The target is a DUF2577 domain-containing protein, possibly a single domain of it: MAKNITEIIREICERSMPNIVTGVVSEVAPLRIMLVDDMNIQLSAQSLIVPSDRLPFKIGEQLYLLAVNRNKIYYILDRV

The starting antibody Fv, numbered sequentially along its heavy (HC) and light (LC) chains, is: VH: QVQLVQSGAEVKKPGASVKVSCKASGYTFEEGLISWVRQAPGQGLEWMGWIFPSVGKPNYAQKLQGRVTMTTDTSTSTAYMELRSLRSDDTAVYYCARLETVEGTSRELWGRGTLVTVSS VL: DIQMTQSPSSVSASVGDRVTITCRASQGIDDSLAWYQQKPGKAPKLLIYAASRLQSGVPSRFSGSGSGTDFTLTISSLQPEDFATYYCQQRDDTPYTFGGGTKVEIK

Folding the sequences together gives this model.
């Protein structure tokens, strides 16, 4: 069944909406963060926007991340 | 100083399970991560998985998925690795290792290993 | 799984020699590579992480280089205590696989 324009727009909006997810620090130099809800995904520098005023991090710290750009860019918000 | 003390050697029959413990002392257990690595006699190293005590969630090597369970107990500062449905090729020394951060850099500490022998 | 191919499988060298061990990943892993030393009956000891960063307490004669798929561990002047087996490990994607090992023997 072909999708109508409303269904297509809804899917685009849902894929594009930012969401808050939790990461855990797996490495500090260089910084790497695992997604808590999918431990097969490890984020590195090209996927992270790192606020200078939250440094330094420790392995095992949980972080709130803002996932944007259809989960391609993650802003570090704060420690959990 | 962080120390990792592993449980003693075990002898098991095929089809049984083994649970190896790794007790950490001298640090905040919820920081860092615990990695498990095994080594068959005369063979190289094999990564089994890791677990973050802060989250209680492991990541396992796909080869072992379904047979391995890694857990932590923060009240006793102990990590556990359980391997089920043992086979003779599971005979190995099982190591735990802790990765942690000291002054912005990584430090890695290893237990002395636990020999698990599976004999038919 | 990312396969790590380590060469040579063994090397015999004299004290003072320069020893080079190589490790090749089956796909790009950037600089996410560690080197370990293991002596008989002992747990592995981390030497190098992030391809080239020397772990605290490791002698400066050890150095690492490479990125992408090709990596080297170099011992600039082999010492008697360097008799051991050396392993690389990739840390880019799970499972974090090890190379097959290189046994360094002192003549």
């Amino acid at each position: 069944m072909a999708k109508n324009i409303t269904e297509i727009i809804r899917e685009i909006c849902e894929r594009s909406m930012p969401n808050i997810v939790t990461g855990v620090v797996s490495e500090v130099a260089p910084l790497r963060i695992m997604l808590v809800d999918d431990m097969n995904i490890q984020l590195s520098a090209q996927s992270l926007i790192v606020p200078s005023d939250r440094l330094p991090f420790k392995i095992g710290e949980q972080l709130y991340l803002l996932a944007v750009n259809r989960n391609k860019i993650y802003y570090i918000l704060d420690r959990v | 100083q962080v120390q990792l003390v592993q449980s003693g050697a075990e002898v098991k029959k095929p089809g049984a399970s083994v649970k190896v413990s790794c007790k950490a002392s001298g640090y905040t257990f919820e920081e860092g991560l615990i990695s498990w690595v095994r080594q068959a006699p005369g063979q190289g190293l094999e990564w089994m998985g890791w677990i973050f005590p802060s989250v209680g969630k492991p990541n396992y090597a796909q080869k072992l998925q379904g047979r391995v369970t890694m857990t932590t107990d923060t009240s006793t500062s102990t990590a556990y690795m359980e391997l089920r449905s043992l086979r003779s090729d599971d005979t190995a020394v099982y190591y735990c290792a802790r990765l942690e951060t000291v002054e912005g850099t990584s430090r890695e500490l290893w237990g002395r290993g636990t020999l698990v022998t599976v004999s038919s | 799984d990312i396969q790590m191919t380590q060469s040579p499988s063994s090397v015999s060298a004299s004290v003072g020699d320069r020893v080079t061990i190589t490790c090749r990943a089956s796909q790009g892993i950037d600089d996410s590579l560690a080197w370990y030393q293991q002596k008989p009956g002992k747990a592995p000891k981390l030497l190098i992480y992030a391809a080239s960063r020397l772990q605290s307490g490791v002698p400066s004669r050890f150095s690492g280089s490479g990125s992408g798929t090709d990596f080297t561990l170099t011992i600039s002047s082999l010492q008697p205590e360097d008799f051991a087996t050396y392993y690389c490990q990739q840390r880019d994607d799970t499972p974090y696989t090890f190379g097959g090992g290189t046994k360094v023997e002192i003549k």

Every structure and binding outcome here is a computed prediction, and none comes from an experiment.

Our first candidate is HC E31I with LC D92S/Y96K. HC E31, in CDR-H1, forms a salt bridge with target K58. In CDR-L3, LC D92 pairs with target R32, while LC Y96 grazes target M34 and Q42. The prediction is essentially level, so the start remains our baseline. The isoleucine rests against K58, both new LC residues hydrogen-bond to Q42, and LC D31 takes over R32, which may offset the lost bridges.

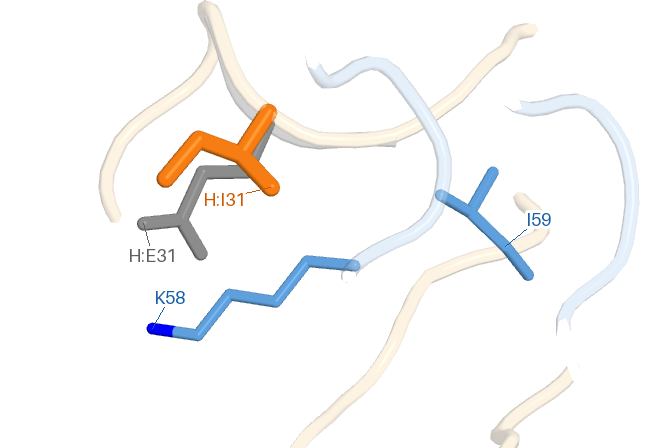
HC E31I beside target K58 and I59, with the old side chain gray, the new one orange and the target blue. Each close-up shows one of several predicted models, with close polar atoms joined by dashes; a bond that most other predictions lack is treated as absent in the text.

Next comes HC G32R/F52Y/N59H. HC G32, in CDR-H1, hydrogen-bonds to target I59, backbone to backbone. In CDR-H2, HC F52 lies against target V24, S26, M34 and M39, and HC N59 bonds to the M39 backbone. We get a large predicted loss. The model cannot place the antibody reliably, but an arginine may crowd the close approach that glycine allows.

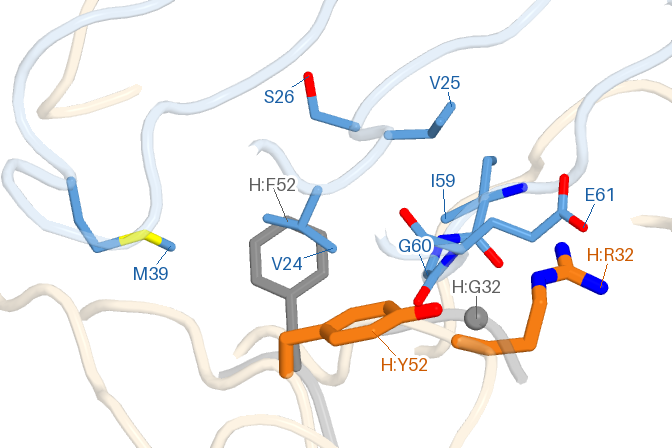
HC F52Y/G32R, laid onto the baseline's pose, near target V24, S26, M39 and I59.

Now consider HC L33S with LC D93R/Y96R. HC L33, in CDR-H1, leans on target I59, LC D93 has no lasting contact, and LC Y96 only brushes the surface. This candidate comes out ahead in the prediction and becomes the baseline. LC R96 forms a salt bridge with target E27, a plausible source of the gain, though three replacements arrive together. LC R93 finds no steady partner, and HC L99 meets I59 as the serine pulls back. At target R32, LC D31 takes over from LC D92.

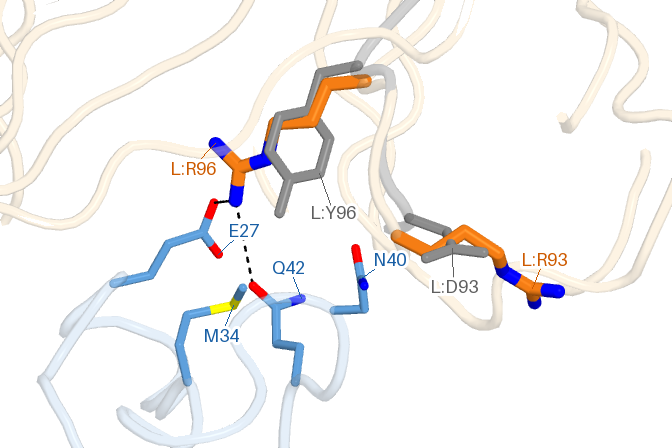
LC Y96R/D93R near target E27, M34, N40 and Q42.

HC F52Y/V55S/K57F stays within CDR-H2. HC F52 and V55 share target V24, the valine also touching V36 and Q62, while HC K57 contacts target V36 and pairs with D37. The result is a predicted loss. The tyrosine keeps V24 but trades S26 and M39 for G60, the serine only skims Q62, and the phenylalanine makes no stable contact. The E27 bridge from LC R96 also goes. Less cover over the hydrophobic patch is a likely cost.

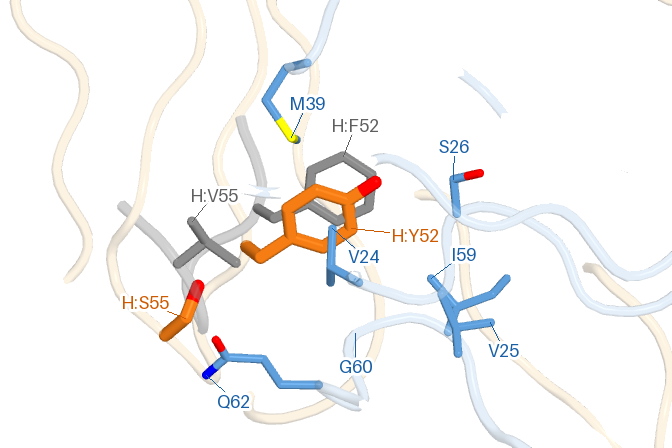
HC F52Y/V55S near target V24, S26, M39, G60 and Q62.

We turn to HC F52Y/N59H/S106D with LC T94R. Beside the HC F52 patch, HC N59 and LC T94 of CDR-L3 hydrogen-bond to target N40, and HC S106 of CDR-H3 grazes target V28 and I59. The prediction puts this far behind. The tyrosine and arginine preserve their predecessors' contacts, but the histidine gives up N40 to rest on M39. The aspartate bonds to the V28 backbone and sits near the like-charged E27, which loses its bridge to LC R91. That disruption may contribute.

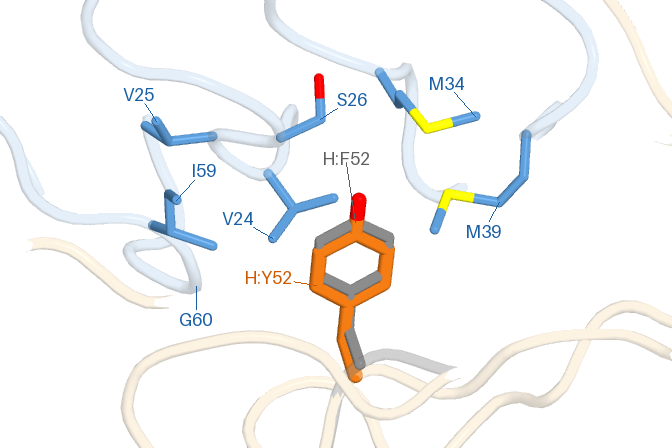
HC F52Y among target V24, S26, M34 and M39.

The next candidate combines HC G32Y/T105S with LC Y49D. HC G32 holds its backbone bond to target I59, while HC T105 in CDR-H3 and the framework residue LC Y49 just brush target V28 and A29, respectively. A large predicted loss follows, without a dependable pose. Since the other two positions have little contact, suspicion falls on putting a ring where glycine was.

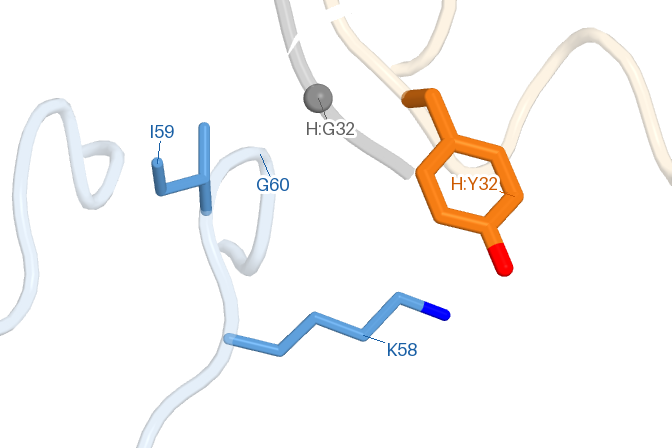
HC G32Y beside target K58, I59 and G60.

Then we have HC V55I/E100D with LC D31T. HC V55 covers target V24, V36 and Q62, HC E100 of CDR-H3 skims target I59, and LC D31 of CDR-L1 pairs with target R32. Predicted binding hardly moves, and the baseline stands. Isoleucine keeps the valine's contacts and adds M39, the aspartate stays marginal, and the threonine drops the bridge. A slightly larger hydrophobic side chain seems acceptable here.

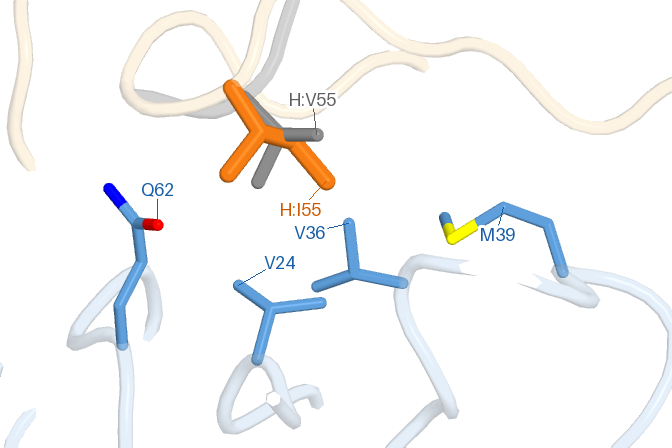
HC V55I against target V24, V36, M39 and Q62.

Take HC N59D with LC Y49V/D92K. HC N59 bonds to target N40, whereas LC Y49 and D92 lightly touch target A29 and Q42, respectively. This is another draw in the prediction, and nothing is kept. The aspartate settles against M39, the valine remains peripheral, and the lysine bonds to Q42 through its backbone. Such a bond needs no particular side chain, which may explain why reversing the charge is tolerated.

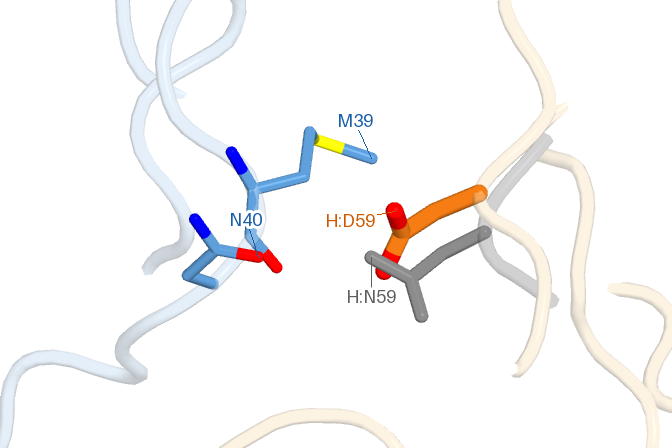
HC N59D beside target M39 and N40.

Next is HC S33Y/T101I with LC S32R. HC S33 grazes target I59. HC T101, in CDR-H3, nestles against target V28 and K58 and bonds to the I59 backbone, while LC S32, in CDR-L1, bonds to target R32. The candidate comes out far behind in the prediction. The tyrosine gains contact with I59, and the arginine pairs with E27, though close to the positive R32. The isoleucine loses all of threonine's contacts, suggesting that the small, hydroxyl-bearing side chain matters.

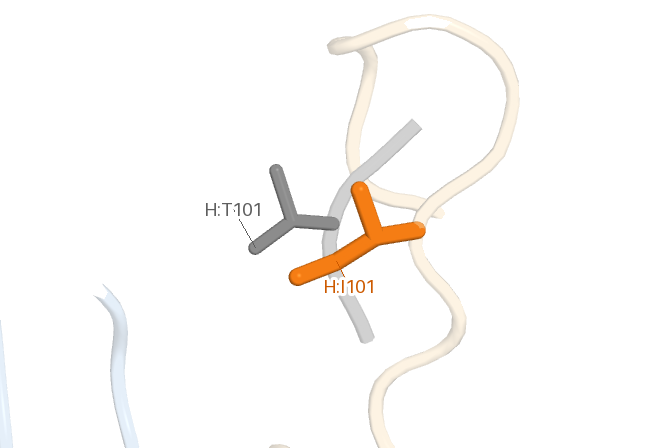
HC T101I, with the old binder laid onto the new pose and no target residue close enough to draw.

Now we try HC F52I/L99F/G104R with LC R53N. HC F52 spans target V24, S26 and M39. In CDR-H3, HC L99 contacts target I59 and HC G104 skims V28 and A29, while LC R53 of CDR-L2 lies on target P30. The outcome is a predicted loss. Isoleucine retains only V24, the phenylalanine and asparagine make glancing contacts, and the arginine reaches P56. A branched side chain probably cannot cover what the flat HC F52 ring does.

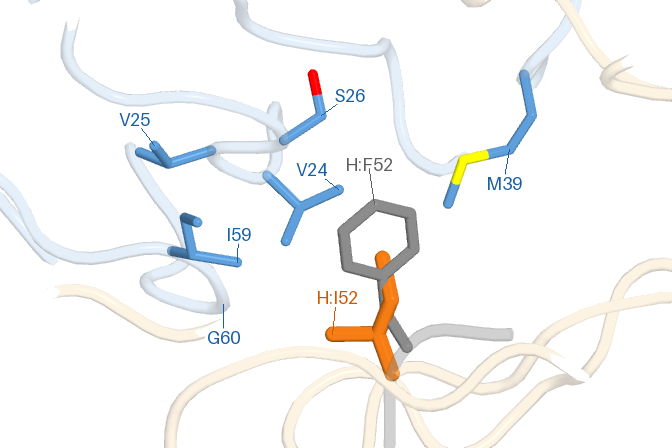
HC F52I near target V24, S26, M39 and I59.

Consider HC L99I with LC A50Y/R91V/D92Y. HC L99 rests on target I59, and LC A50 of CDR-L2 on target P30. In CDR-L3, LC R91 pairs with target E27 and bonds to Q42, which LC D92 brushes. This one falls behind in the prediction. LC Y50 adds hydrogen bonds to E27 and A29, both new CDR-L3 residues bond to R32, and the isoleucine loosens from I59. Salt bridges to target E27, R32 and D37 disappear, however, and the new contacts apparently do not compensate.

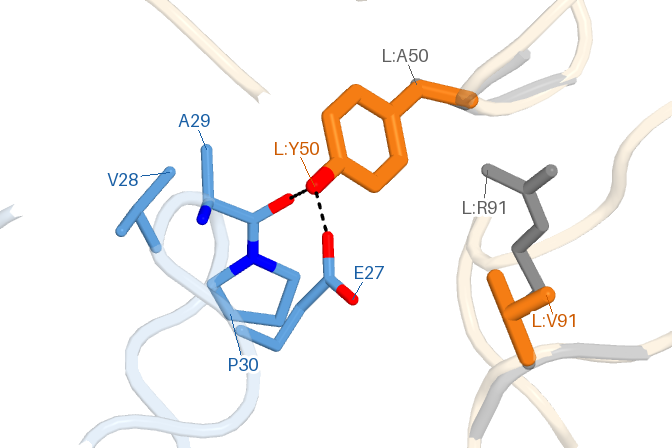
LC A50Y/R91V, with the old binder laid onto the new pose, near target E27, V28, A29 and P30.

Another candidate joins HC G32D/T101R/G104L with LC S32Y. HC G32 and T101 both bond to the target I59 backbone, HC G104 sits near target V28 and A29, and LC S32 bonds to target R32. The predicted loss is large. No trustworthy pose emerges, so we can only infer that enlarging both partners of I59 disturbs a tight fit.

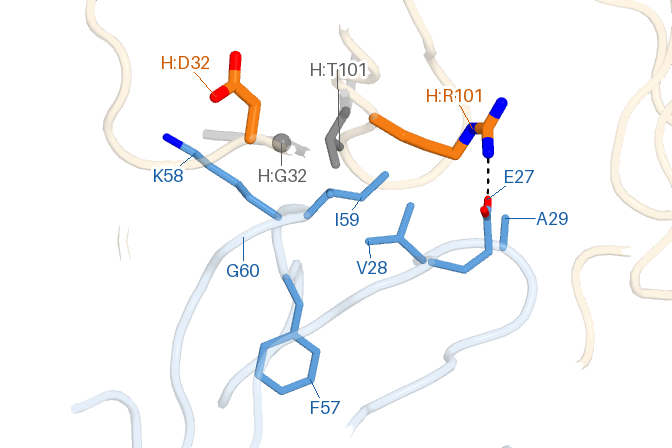
HC T101R/G32D near target V28, K58, I59 and G60.

We move to HC F52K/S54W/V55Y/T101E. HC F52 and V55 cover the patch around target V24, HC S54 of CDR-H2 bonds to target G60 and Q62, and HC T101 to I59. In the prediction this lands far behind, with its placement uncertain. A charge on the hydrophobic patch, two bulky rings and the missing threonine could each be responsible.

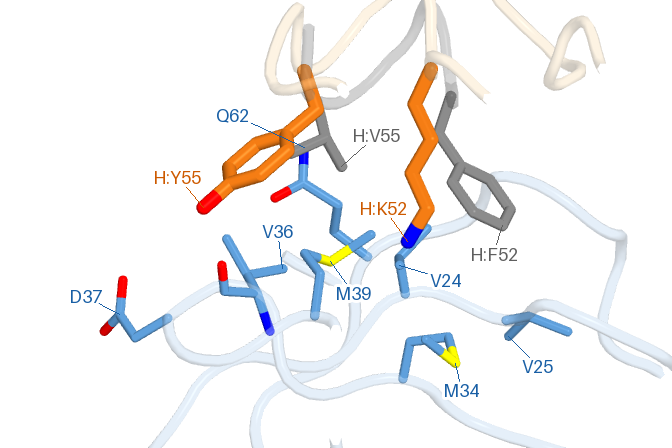
HC F52K/V55Y, laid onto the baseline's pose, near target V24, M34, V36 and M39.

Now comes HC P58A/L99N/S106E with LC R93D, which restores the starting aspartate. HC P58, in CDR-H2, and LC R93 lack steady contacts, HC L99 lies on target I59, and HC S106 grazes target V28 and I59. We see a predicted gain, and this becomes the baseline. The glutamate takes over I59 from the receding asparagine, while the alanine and aspartate barely reach the target. HC K57 and N59 gain contact with M39 and M34, and LC D92 regains R32, although three other salt bridges go. Better packing may be the reason. HC E106 sits near target E27, so like charge alone probably does not explain the earlier result with aspartate.

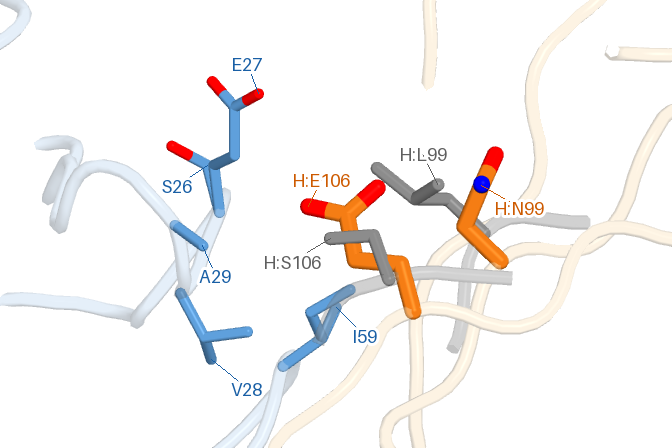
HC S106E/L99N near target E27, V28 and I59.

Next we examine HC F52Y with LC S32A/D92S. HC F52 covers its usual patch, and both LC residues hold target R32, by a hydrogen bond and a salt bridge. The prediction shows a large loss. The tyrosine adds G60, the alanine meets P30, and the serine bonds to R32, which now pairs with LC D30. HC V55 slips off V24. These contacts do not readily explain so steep a drop, though every candidate carrying HC F52Y has fallen behind.

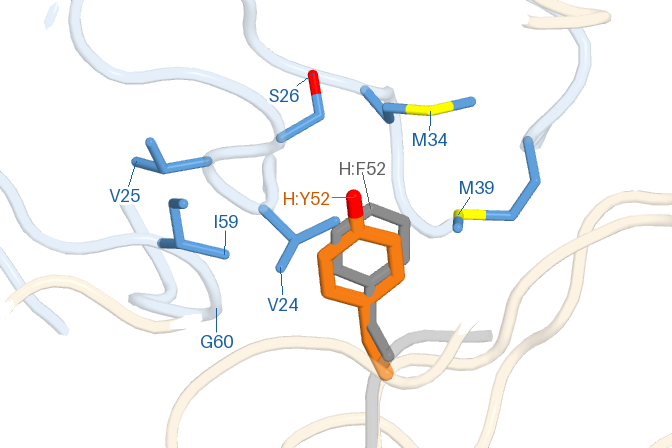
HC F52Y among target V24, S26, M39 and G60.

LC S32Y/Y49V/T94S alters only the light chain. LC S32 bonds to target R32, while LC Y49 and T94 now have no lasting contact. The prediction is about even, leaving the baseline in place. The tyrosine lies against P30 and R32, perhaps making up for the lost hydrogen bond and LC D92 bridge, and the other two remain uninvolved. LC S32Y is therefore unlikely to explain the earlier large loss on its own.

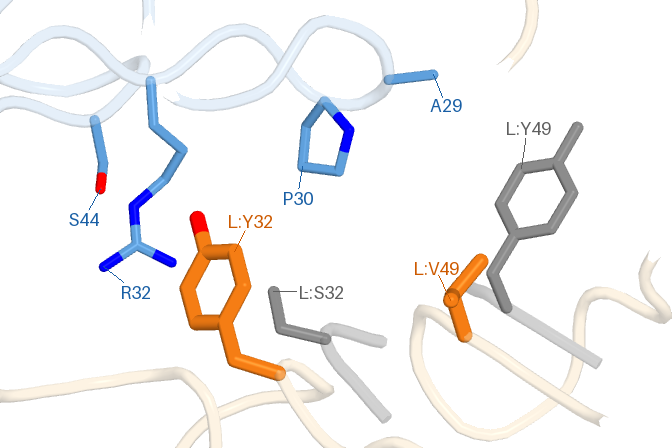
LC S32Y/Y49V near target A29, P30 and R32.

The best design overall carries HC L33S/P58A/L99N/S106E and LC Y96R. It comes out far ahead of the start in the prediction, with moderate confidence in its interface: VH: QVQLVQSGAEVKKPGASVKVSCKASGYTFEEGSISWVRQAPGQGLEWMGWIFPSVGKANYAQKLQGRVTMTTDTSTSTAYMELRSLRSDDTAVYYCARNETVEGTERELWGRGTLVTVSS VL: DIQMTQSPSSVSASVGDRVTITCRASQGIDDSLAWYQQKPGKAPKLLIYAASRLQSGVPSRFSGSGSGTDFTLTISSLQPEDFATYYCQQRDDTPRTFGGGTKVEIK

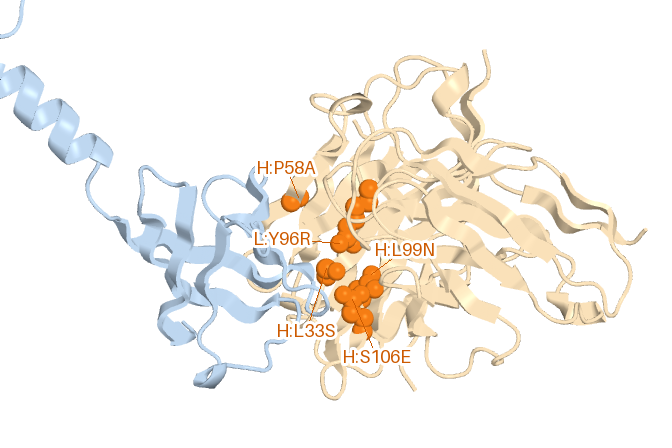
The final complex, with the target pale blue, the binder pale orange and side chains that differ from the start as orange spheres.

So what does this target want? The predictions favor small partners for the backbone of target I59: glycine at HC 32 and threonine at HC 101, with HC S54 bonding to neighboring G60. Over target V24, S26, M34, V36 and M39, they favor the rings of HC W50 and F52, plus valine or isoleucine at HC 55. HC K57 and N59 complete that surface, and HC E106 adds packing on I59.

On the charged side, they favor arginines at LC 91 and 96 for target E27. Target R32 takes a hydrogen bond from LC S32 and a salt bridge from LC D92, although those partners look more interchangeable.

The predictions argue against enlarging HC G32, replacing HC T101, or exchanging HC F52, even for tyrosine. Because the replacements always come in groups, these are recurring patterns, with no single effect isolated.